The starting design is an antibody Fv modeled against an ArpU family phage packaging/lysis transcriptional regulator from Enterococcaceae. It sits across a mostly helical surface, which it meets largely with aromatic and aliphatic side chains. Every structure here is a computed model, so each effect on binding is a prediction, not a measurement.

Target sequence: MKTKELLLEVDQIETKKKARLVLNQYRRWQRIAGRPAVDIKSPIITDMPKNDSVFNQVEKRVIERVNAEVERDKIIRALAALSLVNRQILYFTYCDIEKRSNLWIGNVIGFSDKNIEKLKSRALLEFAEAYQGGILVVLKK

Starting design: VH: QVQLVQSGAELKKPGASVKLSCKASGYDLIFYVISWVKQATGQGLEWIGEIFPYFGITYYNEKFKGRATLTADKSTSTAYMELRSLRSEDSAVYFCARWDLFFWEPIWGTGTTVTVSS VL: DIQMTQSPSSLSASVGDRVTITCKASDHIFNLLAWYQQKPGQAPRLLISGASRRATGVPSRFSGSGTGKDYTLTISSLQPEDFATYYCQQLEYPPYTFGGGTKVEIK

Predicted structure:
């Protein structure tokens, strides 16, 4: 056993866990970010006087959309740093409207479902390295 | 039979630079990856690099790093490759290919012939 | 870099022949391999992705197989439109290198 044992090693289990936690939020961020700021559904009109709480709720919704866009863009930016196949696998797993099975993903991109699981594991580690300068990478104690 | 539109043929002298364009239309810019490939006359294909235009992220084949620069203009949906300090061995057809960030089948460009001669 | 060694560099065949082209990667690429057809003056055309999945609109006479480092494109019954140059490309790790090509010629 050589110099590798003297260097800090990646805790792959914990690193992938953190990557999955971030990626599992993508669909939520996209739903919030996809709401247009000015496309408000027709409200039910009442005889109640308008007040500052209506303006505060509009402002809060705008802020929430901007924050969701920022968080979504952080995820997409990290995906863009991956190899093409690996970002496809993570997109179809975590980002597509429907959660796709490994079998489905394999059929679409031309790999067996067993190969997809291996590629997904590798992709999660790459994502963790690319996300926000590597903040998701966990080192062994 | 959709193809990306690439700029016209270029004739250059050694030591000059060339900037090639590739018009990529379609989906939201956040999902595009544009790759560049060289094919010298009668030769095989060589991957140069790729760009994610929305974020400006680039990745280069080390062979071309320092001489090739990939850029994009989001407002016109156009990707560019600049190759500096041209030599005769840079004479080739240069292809771009658009990969949707998440789809596997590329859409290829029409190719741009670059000729470098004294 | 992952080197892709493609063989043969050229071959002559007749319409109806079975044609086999191979690519060997210098490292494991886990089926992350594409096959392309290219005719003179044209861009490459994707035939096979993921080592074995035919792309949309590609005739069933084209098939891909292989695993690890060794991959094969097979044309089961060569047609007149199949005379072209064929390339493999590994997509495991950048630079995404191509094989040297195989020119398939009549007779």
């Amino acid at each position: 056993m050589k110099t590798k044992e003297l260097l800090l090693e990646v805790d792959q289990i914990e690193t992938k866990k953190k990557a999955r936690l971030v990626l599992n939020q993508y669909r939520r961020w996209q739903r919030i970010a996809g709401r247009p700021a000015v496309d408000i559904k027709s409200p039910i009109i009442t005889d109640m006087p308008k007040n500052d709480s209506v303006f505060n709720q509009v402002e809060k919704r705008v802020i929430e959309r901007v924050n969701a866009e920022v968080e979504r863009d952080k995820i997409i930016r990290a995906l863009a740093a991956l190899s093409l196949v690996n970002r496809q696998i993570l997109y179809f797993t975590y980002c597509d409207i429907e959660k796709r099975s490994n079998l489905w993903i394999g059929n679409v991109i031309g790999f067996s479902d067993k190969n997809i699981e291996k590629l997904k594991s590798r992709a999660l580690l790459e994502f963790a390295e690319a996300y926000q300068g590597g903040i998701l990478v966990v080192l062994k104690k | 039979q959709v193809q990306l539109v690439q700029s016209g043929a270029e004739l250059k002298k050694p030591g000059a630079s060339v900037k090639l364009s590739c018009k990529a239309s379609g989906y939201d810019l956040i999902f595009y990856v544009i790759s560049w490939v060289k094919q010298a006359t009668g030769q095989g294909l060589e991957w140069i690099g790729e760009i994610f235009p929305y974020f400006g992220i680039t990745y280069y084949n080390e062979k071309f790093k320092g001489r090739a620069t990939l850029t994009a203009d989001k407002s016109t949906s156009t990707a560019y490759m600049e190759l500096r300090s041209l030599r005769s061995e840079d004479s080739a057809v240069y292809f771009c290919a658009r990969w949707d960030l998440f789809f596997w089948e590329p859409i290829w460009g029409t190719g741009t012939t670059v000729t470098v001669s004294s | 870099d992952i080197q892709m060694t493609q063989s043969p560099s050229s071959l002559s065949a007749s319409v109806g022949d079975r044609v086999t082209i191979t690519c060997k990667a210098s490292d494991h690429i886990f089926n992350l391999l594409a096959w392309y057809q290219q005719k003179p003056g044209q861009a490459p055309r994707l035939l096979i992705s993921g080592a074995s999945r035919r792309a949309t609109g590609v005739p069933s006479r084209f098939s891909g197989s292989g695993t690890g480092k060794d991959y094969t494109l097979t044309i089961s019954s060569l047609q007149p439109e199949d005379f072209a140059t064929y390339y493999c490309q590994q997509l495991e790790y950048p630079p995404y290198t191509f094989g040297g090509g195989t020119k398939v010629e009549i007779k």

Antibody residues carry the prefix H: or L: for the heavy or light chain, and target residues have no prefix. Numbering is sequential along each chain and follows no antibody scheme.

The heavy chain covers the target helix running from Asp73 to Ala80. H:Ile30 rests on Ile76, H:Phe52 on Ala80, and H:Phe55 on Asp73, Ile76 and Arg77, while H:Tyr54 hydrogen bonds to Asp73. CDR-H3 reaches the next helix, placing H:Leu101 against Arg87, H:Phe102 among Leu79, Arg87 and Tyr91, and H:Trp104 against Leu84. In the light chain, L:Leu32 touches Val85 and L:Arg53 hydrogen bonds to the backbone of Val108. Each step below makes a mutation in the working design, the best one so far, and compares the two.

The first step, L:G50V in CDR-L2, leaves predicted affinity about where it was. The glycine has no steady contact with the target, and valine only grazes Val108 and Ile109. Elsewhere H:Leu101 meets Ala80 and L:Asn31 hydrogen bonds to the Ile109 backbone, but these additions bring no clear benefit. Glycine stays.

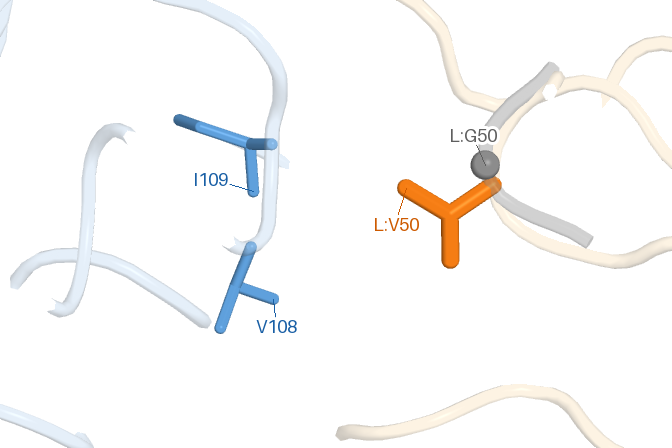
L:G50V beside Val108 and Ile109, with the old binder laid onto the new pose; in the close-ups, the old side chain is gray, the new one orange and target residues blue. Throughout, dashed lines are the polar contacts of just the one model drawn; a bond that most other predictions lack is treated as absent in the text.

With H:F102M in CDR-H3, the design is expected to be a much weaker binder. The phenylalanine lies against Leu79, Arg87 and Tyr91, and its backbone hydrogen bonds to Gln88. The methionine variant cannot be placed reliably on the target, so its contacts are unknown. Methionine is hydrophobic but flexible, and probably cannot replace a rigid, flat ring bridging two helices. The mutation is dropped.

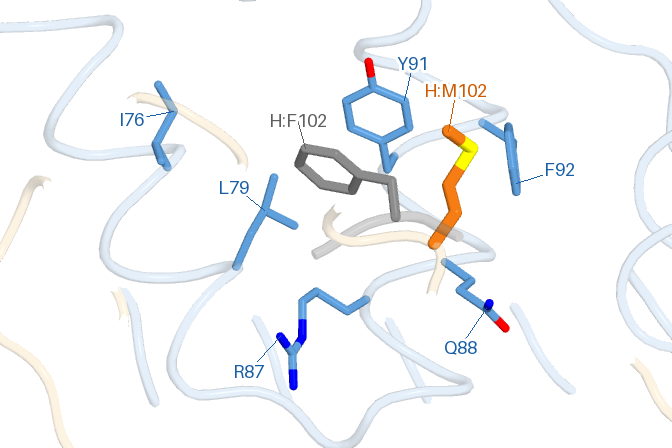
H:F102M with Ile76, Leu79, Arg87, Gln88, Tyr91 and Phe92.

H:F55N, in CDR-H2, ranks lower. The original ring spreads over Ile76 and the side chains of Asp73 and Arg77, whose carbon segments offer packing surface despite their charged tips. Asparagine is smaller and polar, and would likely cover this patch poorly, although the model gives no trustworthy pose to confirm it. Phenylalanine is retained.

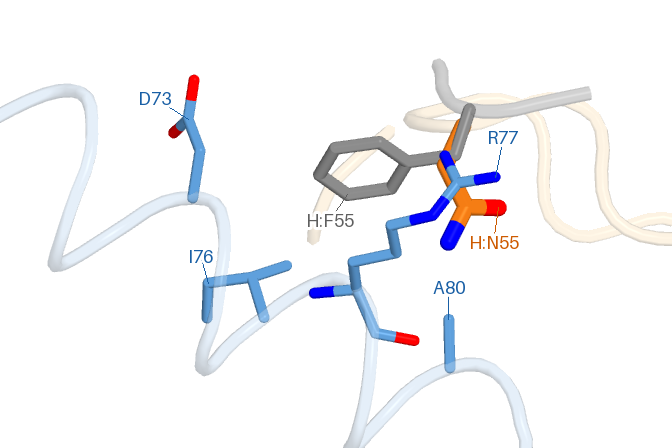
H:F55N with Asp73, Ile76, Arg77 and Ala80, the variant laid onto the earlier design's pose.

Predicted affinity falls with H:F102I. The well-defined contacts of the ring give way to an uncertain placement of the binder. Isoleucine is strongly hydrophobic, but it is shorter than phenylalanine and branches near the backbone, so it may fail to span the space between Leu79 and Tyr91. The working design is unchanged.

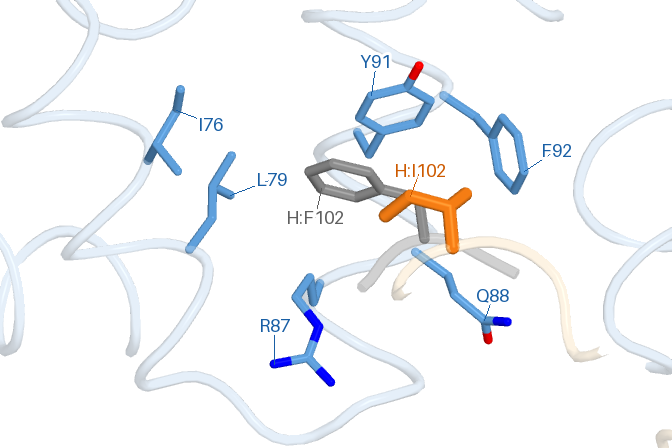
H:F102I with Ile76, Leu79, Arg87, Gln88, Tyr91 and Phe92.

H:F102V gives a poorer predicted binder, again without a dependable pose, and is set aside. Three nonaromatic hydrophobic residues have now fallen short here. The likely common cause is loss of the ring's broad face, though size alone does not explain why methionine fares worst.

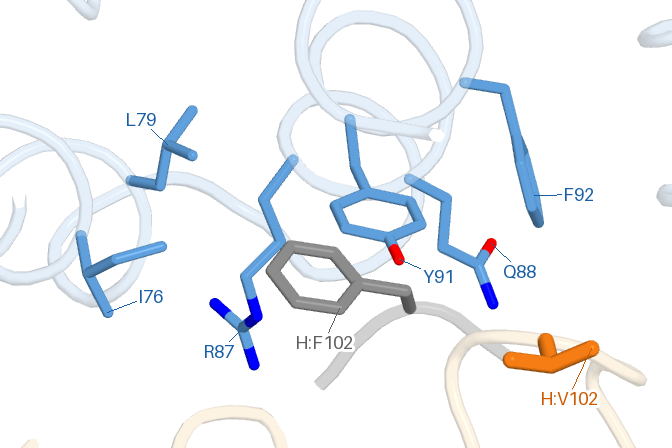
H:F102V with Ile76, Leu79, Arg87, Gln88, Tyr91 and Phe92, the variant laid onto the earlier design's pose.

With L:E92N in CDR-L3, predicted affinity rises sharply. The glutamate merely brushes Ser83. The asparagine settles against Val85 and hydrogen bonds to its backbone, while its own backbone bonds to that of Leu84. These residues begin a helix, where backbone NH groups lack their usual partners, and a short, neutral amide plausibly suits such a site.

The binder also shifts on the target. H:Phe31 reaches Ile76, L:Asn31 touches Ile109 and bonds to the Val108 backbone, and H:Phe102 leaves Leu79. The gain may therefore reflect the new seating as well as the local bonds. This variant becomes the working design.

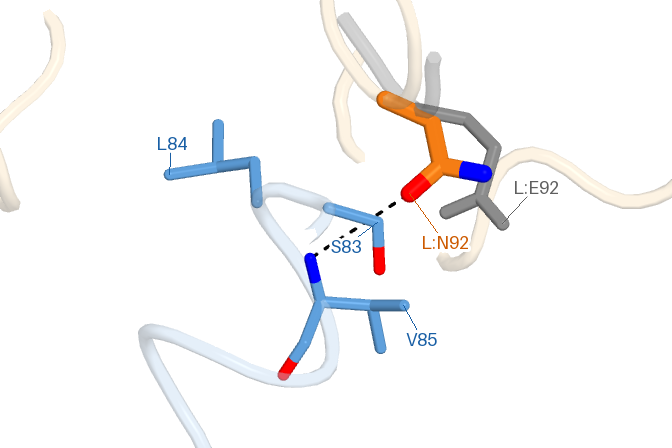
L:E92N with Ser83, Leu84 and Val85, the old binder laid onto the new pose.

L:N92M ranks far lower. Methionine has no amide, and the hydrogen bonds to Leu84 and Val85 disappear as it packs against Leu119 instead. The pose moves, separating L:Leu32 from Leu84 and breaking the bond between L:Asn31 and Val108. A new hydrophobic contact seems a poor exchange for anchoring to the target backbone, and asparagine stays.

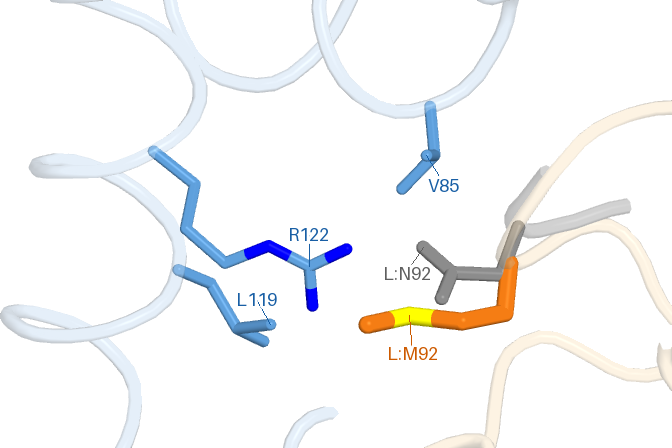
L:N92M with Val85, Leu119 and Arg122, the old binder laid onto the new pose.

H:Y54F, in CDR-H2, makes no appreciable difference to the ranking. Removing the hydroxyl removes the hydrogen bond to Asp73, but the ring still lies against that residue. Elsewhere L:His28 meets Phe111, while H:Phe55 loses Asp73 and L:Asn92 loses its bond to Val85. The tyrosine's hydrogen bond may be worth little because water can satisfy the aspartate instead. With nothing gained, tyrosine remains.

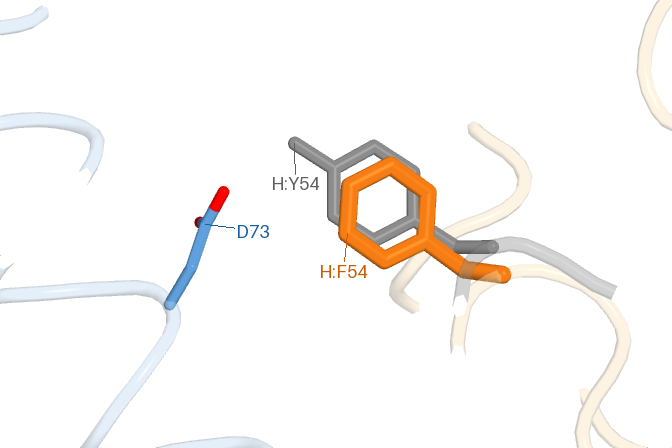
H:Y54F next to Asp73.

After H:W104Y in CDR-H3, predicted affinity holds level. In the working design the tryptophan only skims Gln88, whereas tyrosine packs against Leu84. Its neighbors add contacts too: H:Leu101 with Ala80, H:Phe102 with Leu79 and H:Phe103 with Tyr91. Why this extra packing does not help is unclear from the contacts. The mutation is not carried forward.

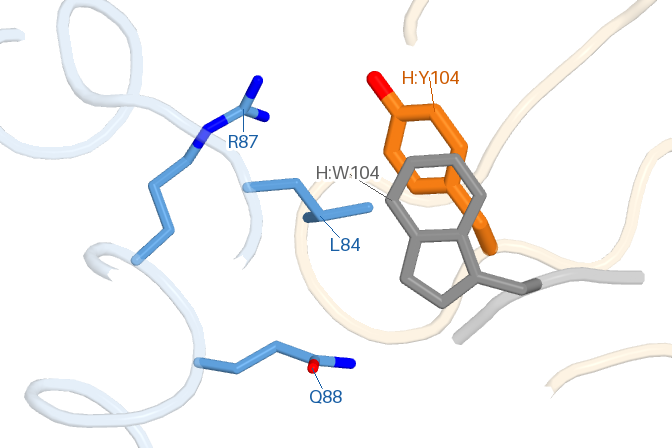
H:W104Y with Leu84, Arg87 and Gln88.

H:F52L, in CDR-H2, produces a better predicted binder. Phenylalanine packs on Ala80, and the smaller leucine hardly reaches it. The gains appear in CDR-H3, where H:Leu101 takes up Ala80, H:Phe102 regains Leu79 and H:Phe103 meets Phe92, although L:Asn31 loses its Val108 bond and Ile109 packing. Less bulk at position 52 may let CDR-H3 settle more closely. That explanation is tentative, since similar contacts appeared in the previous step without benefit. The mutation joins L:E92N in the working design.

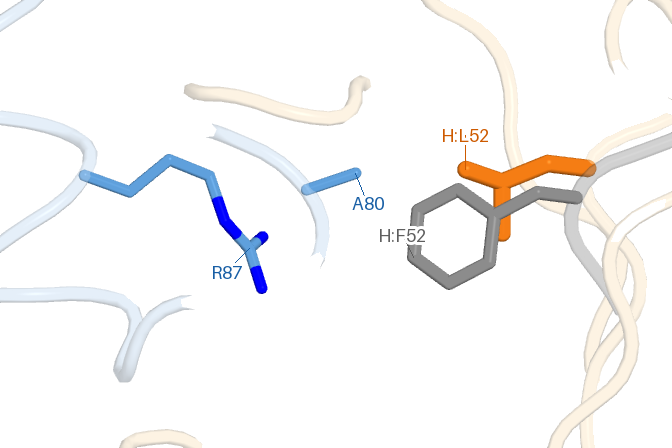
H:F52L with Ala80 and Arg87.

The CDR-L3 mutation L:Y96H ranks about the same. Tyrosine makes only glancing contact with Arg87, and histidine has no consistent partner on the target. The position appears to contribute little directly, and tyrosine is kept.

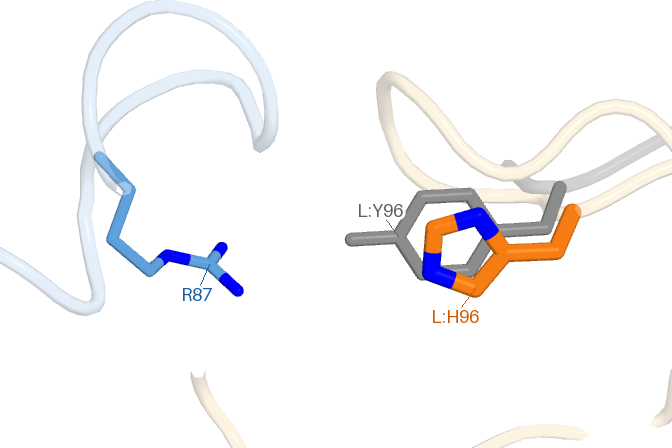
L:Y96H near Arg87.

With L:N92I, the design is expected to be a weaker binder. The asparagine's hydrogen bonds to the Leu84 and Val85 backbone are replaced by a faint contact with Ser83, and L:Asn31 loses a bond to the Ile109 backbone. Like methionine, isoleucine offers no polar group for the start of this helix, which probably accounts for the loss. It is not adopted.

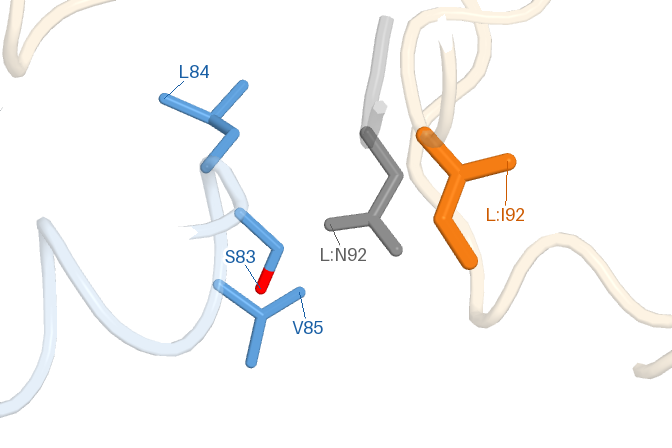
L:N92I with Ser83, Leu84 and Val85.

Predicted affinity rises with L:L32Q in CDR-L1. Leucine packs against Leu84 and Val85; glutamine preserves that packing and adds a hydrogen bond to Gln88. L:Phe30 also gains contact with Leu119. Glutamine seems well matched to a spot where hydrophobic and polar surfaces meet, since its methylene groups can lie on the first while its amide reaches the second. The working design takes on this mutation.

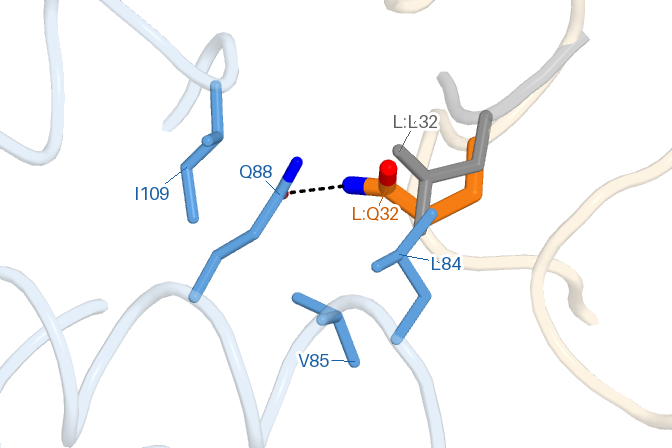
L:L32Q with Leu84, Val85, Gln88 and Ile109.

L:N92G is a poorer predicted binder. Glycine just grazes Ser83 and Leu84, and the hydrogen bonds to Leu84 and Val85 vanish, including the one between the two backbones. This suggests that the asparagine side chain also holds its own loop in position. The heavy chain rearranges as well: H:Phe102 trades Arg87 and its Gln88 bond for Phe92, H:Leu101 moves from Ala80 to Tyr91, and H:Phe31 meets Ala80. Asparagine is retained.

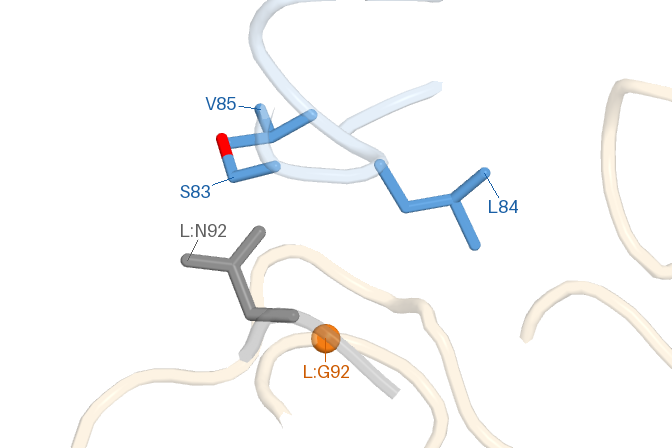
L:N92G with Ser83, Leu84 and Val85.

The best design overall is H:F52L/L:L32Q/L:E92N. It ranks far above the starting design, and its interface is modeled with confidence.

Final design: VH: QVQLVQSGAELKKPGASVKLSCKASGYDLIFYVISWVKQATGQGLEWIGEILPYFGITYYNEKFKGRATLTADKSTSTAYMELRSLRSEDSAVYFCARWDLFFWEPIWGTGTTVTVSS VL: DIQMTQSPSSLSASVGDRVTITCKASDHIFNQLAWYQQKPGQAPRLLISGASRRATGVPSRFSGSGTGKDYTLTISSLQPEDFATYYCQQLNYPPYTFGGGTKVEIK

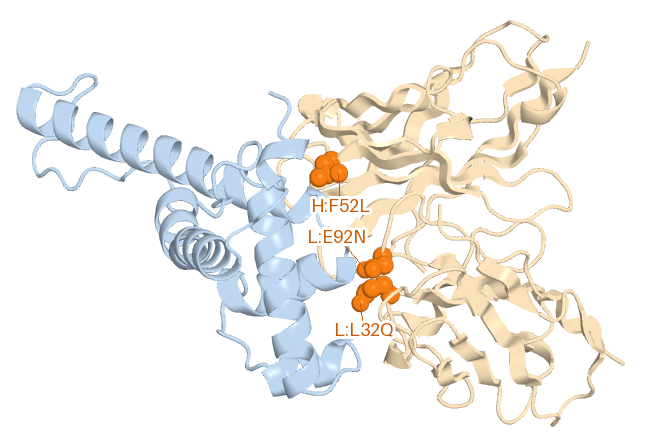
The whole final complex, with the target pale blue, the binder pale orange and the side chains that differ from the start as orange spheres.

Against this target, the predictions favor aromatic packing from the heavy chain and well-placed amides from the light chain. H:Phe102 fills the space among Ile76, Leu79, Arg87 and Tyr91 and bonds through its backbone to Gln88, while H:Phe55 covers Asp73, Ile76 and Arg77. Beside them, leucine is preferred to phenylalanine at H:52. Asparagine at L:92 anchors the binder to the Leu84 and Val85 backbone, and glutamine at L:32 packs on the same residues while bonding to Gln88. L:Phe30 and L:Asn31 extend the modeled interface around Phe111, though neither was varied.

The substitutions tried at L:50, L:96, H:54 and H:104 make little predicted difference. The choices to avoid, by the same predictions, are methionine, isoleucine or valine at H:102, asparagine at H:55, and glutamate, methionine, isoleucine or glycine at L:92.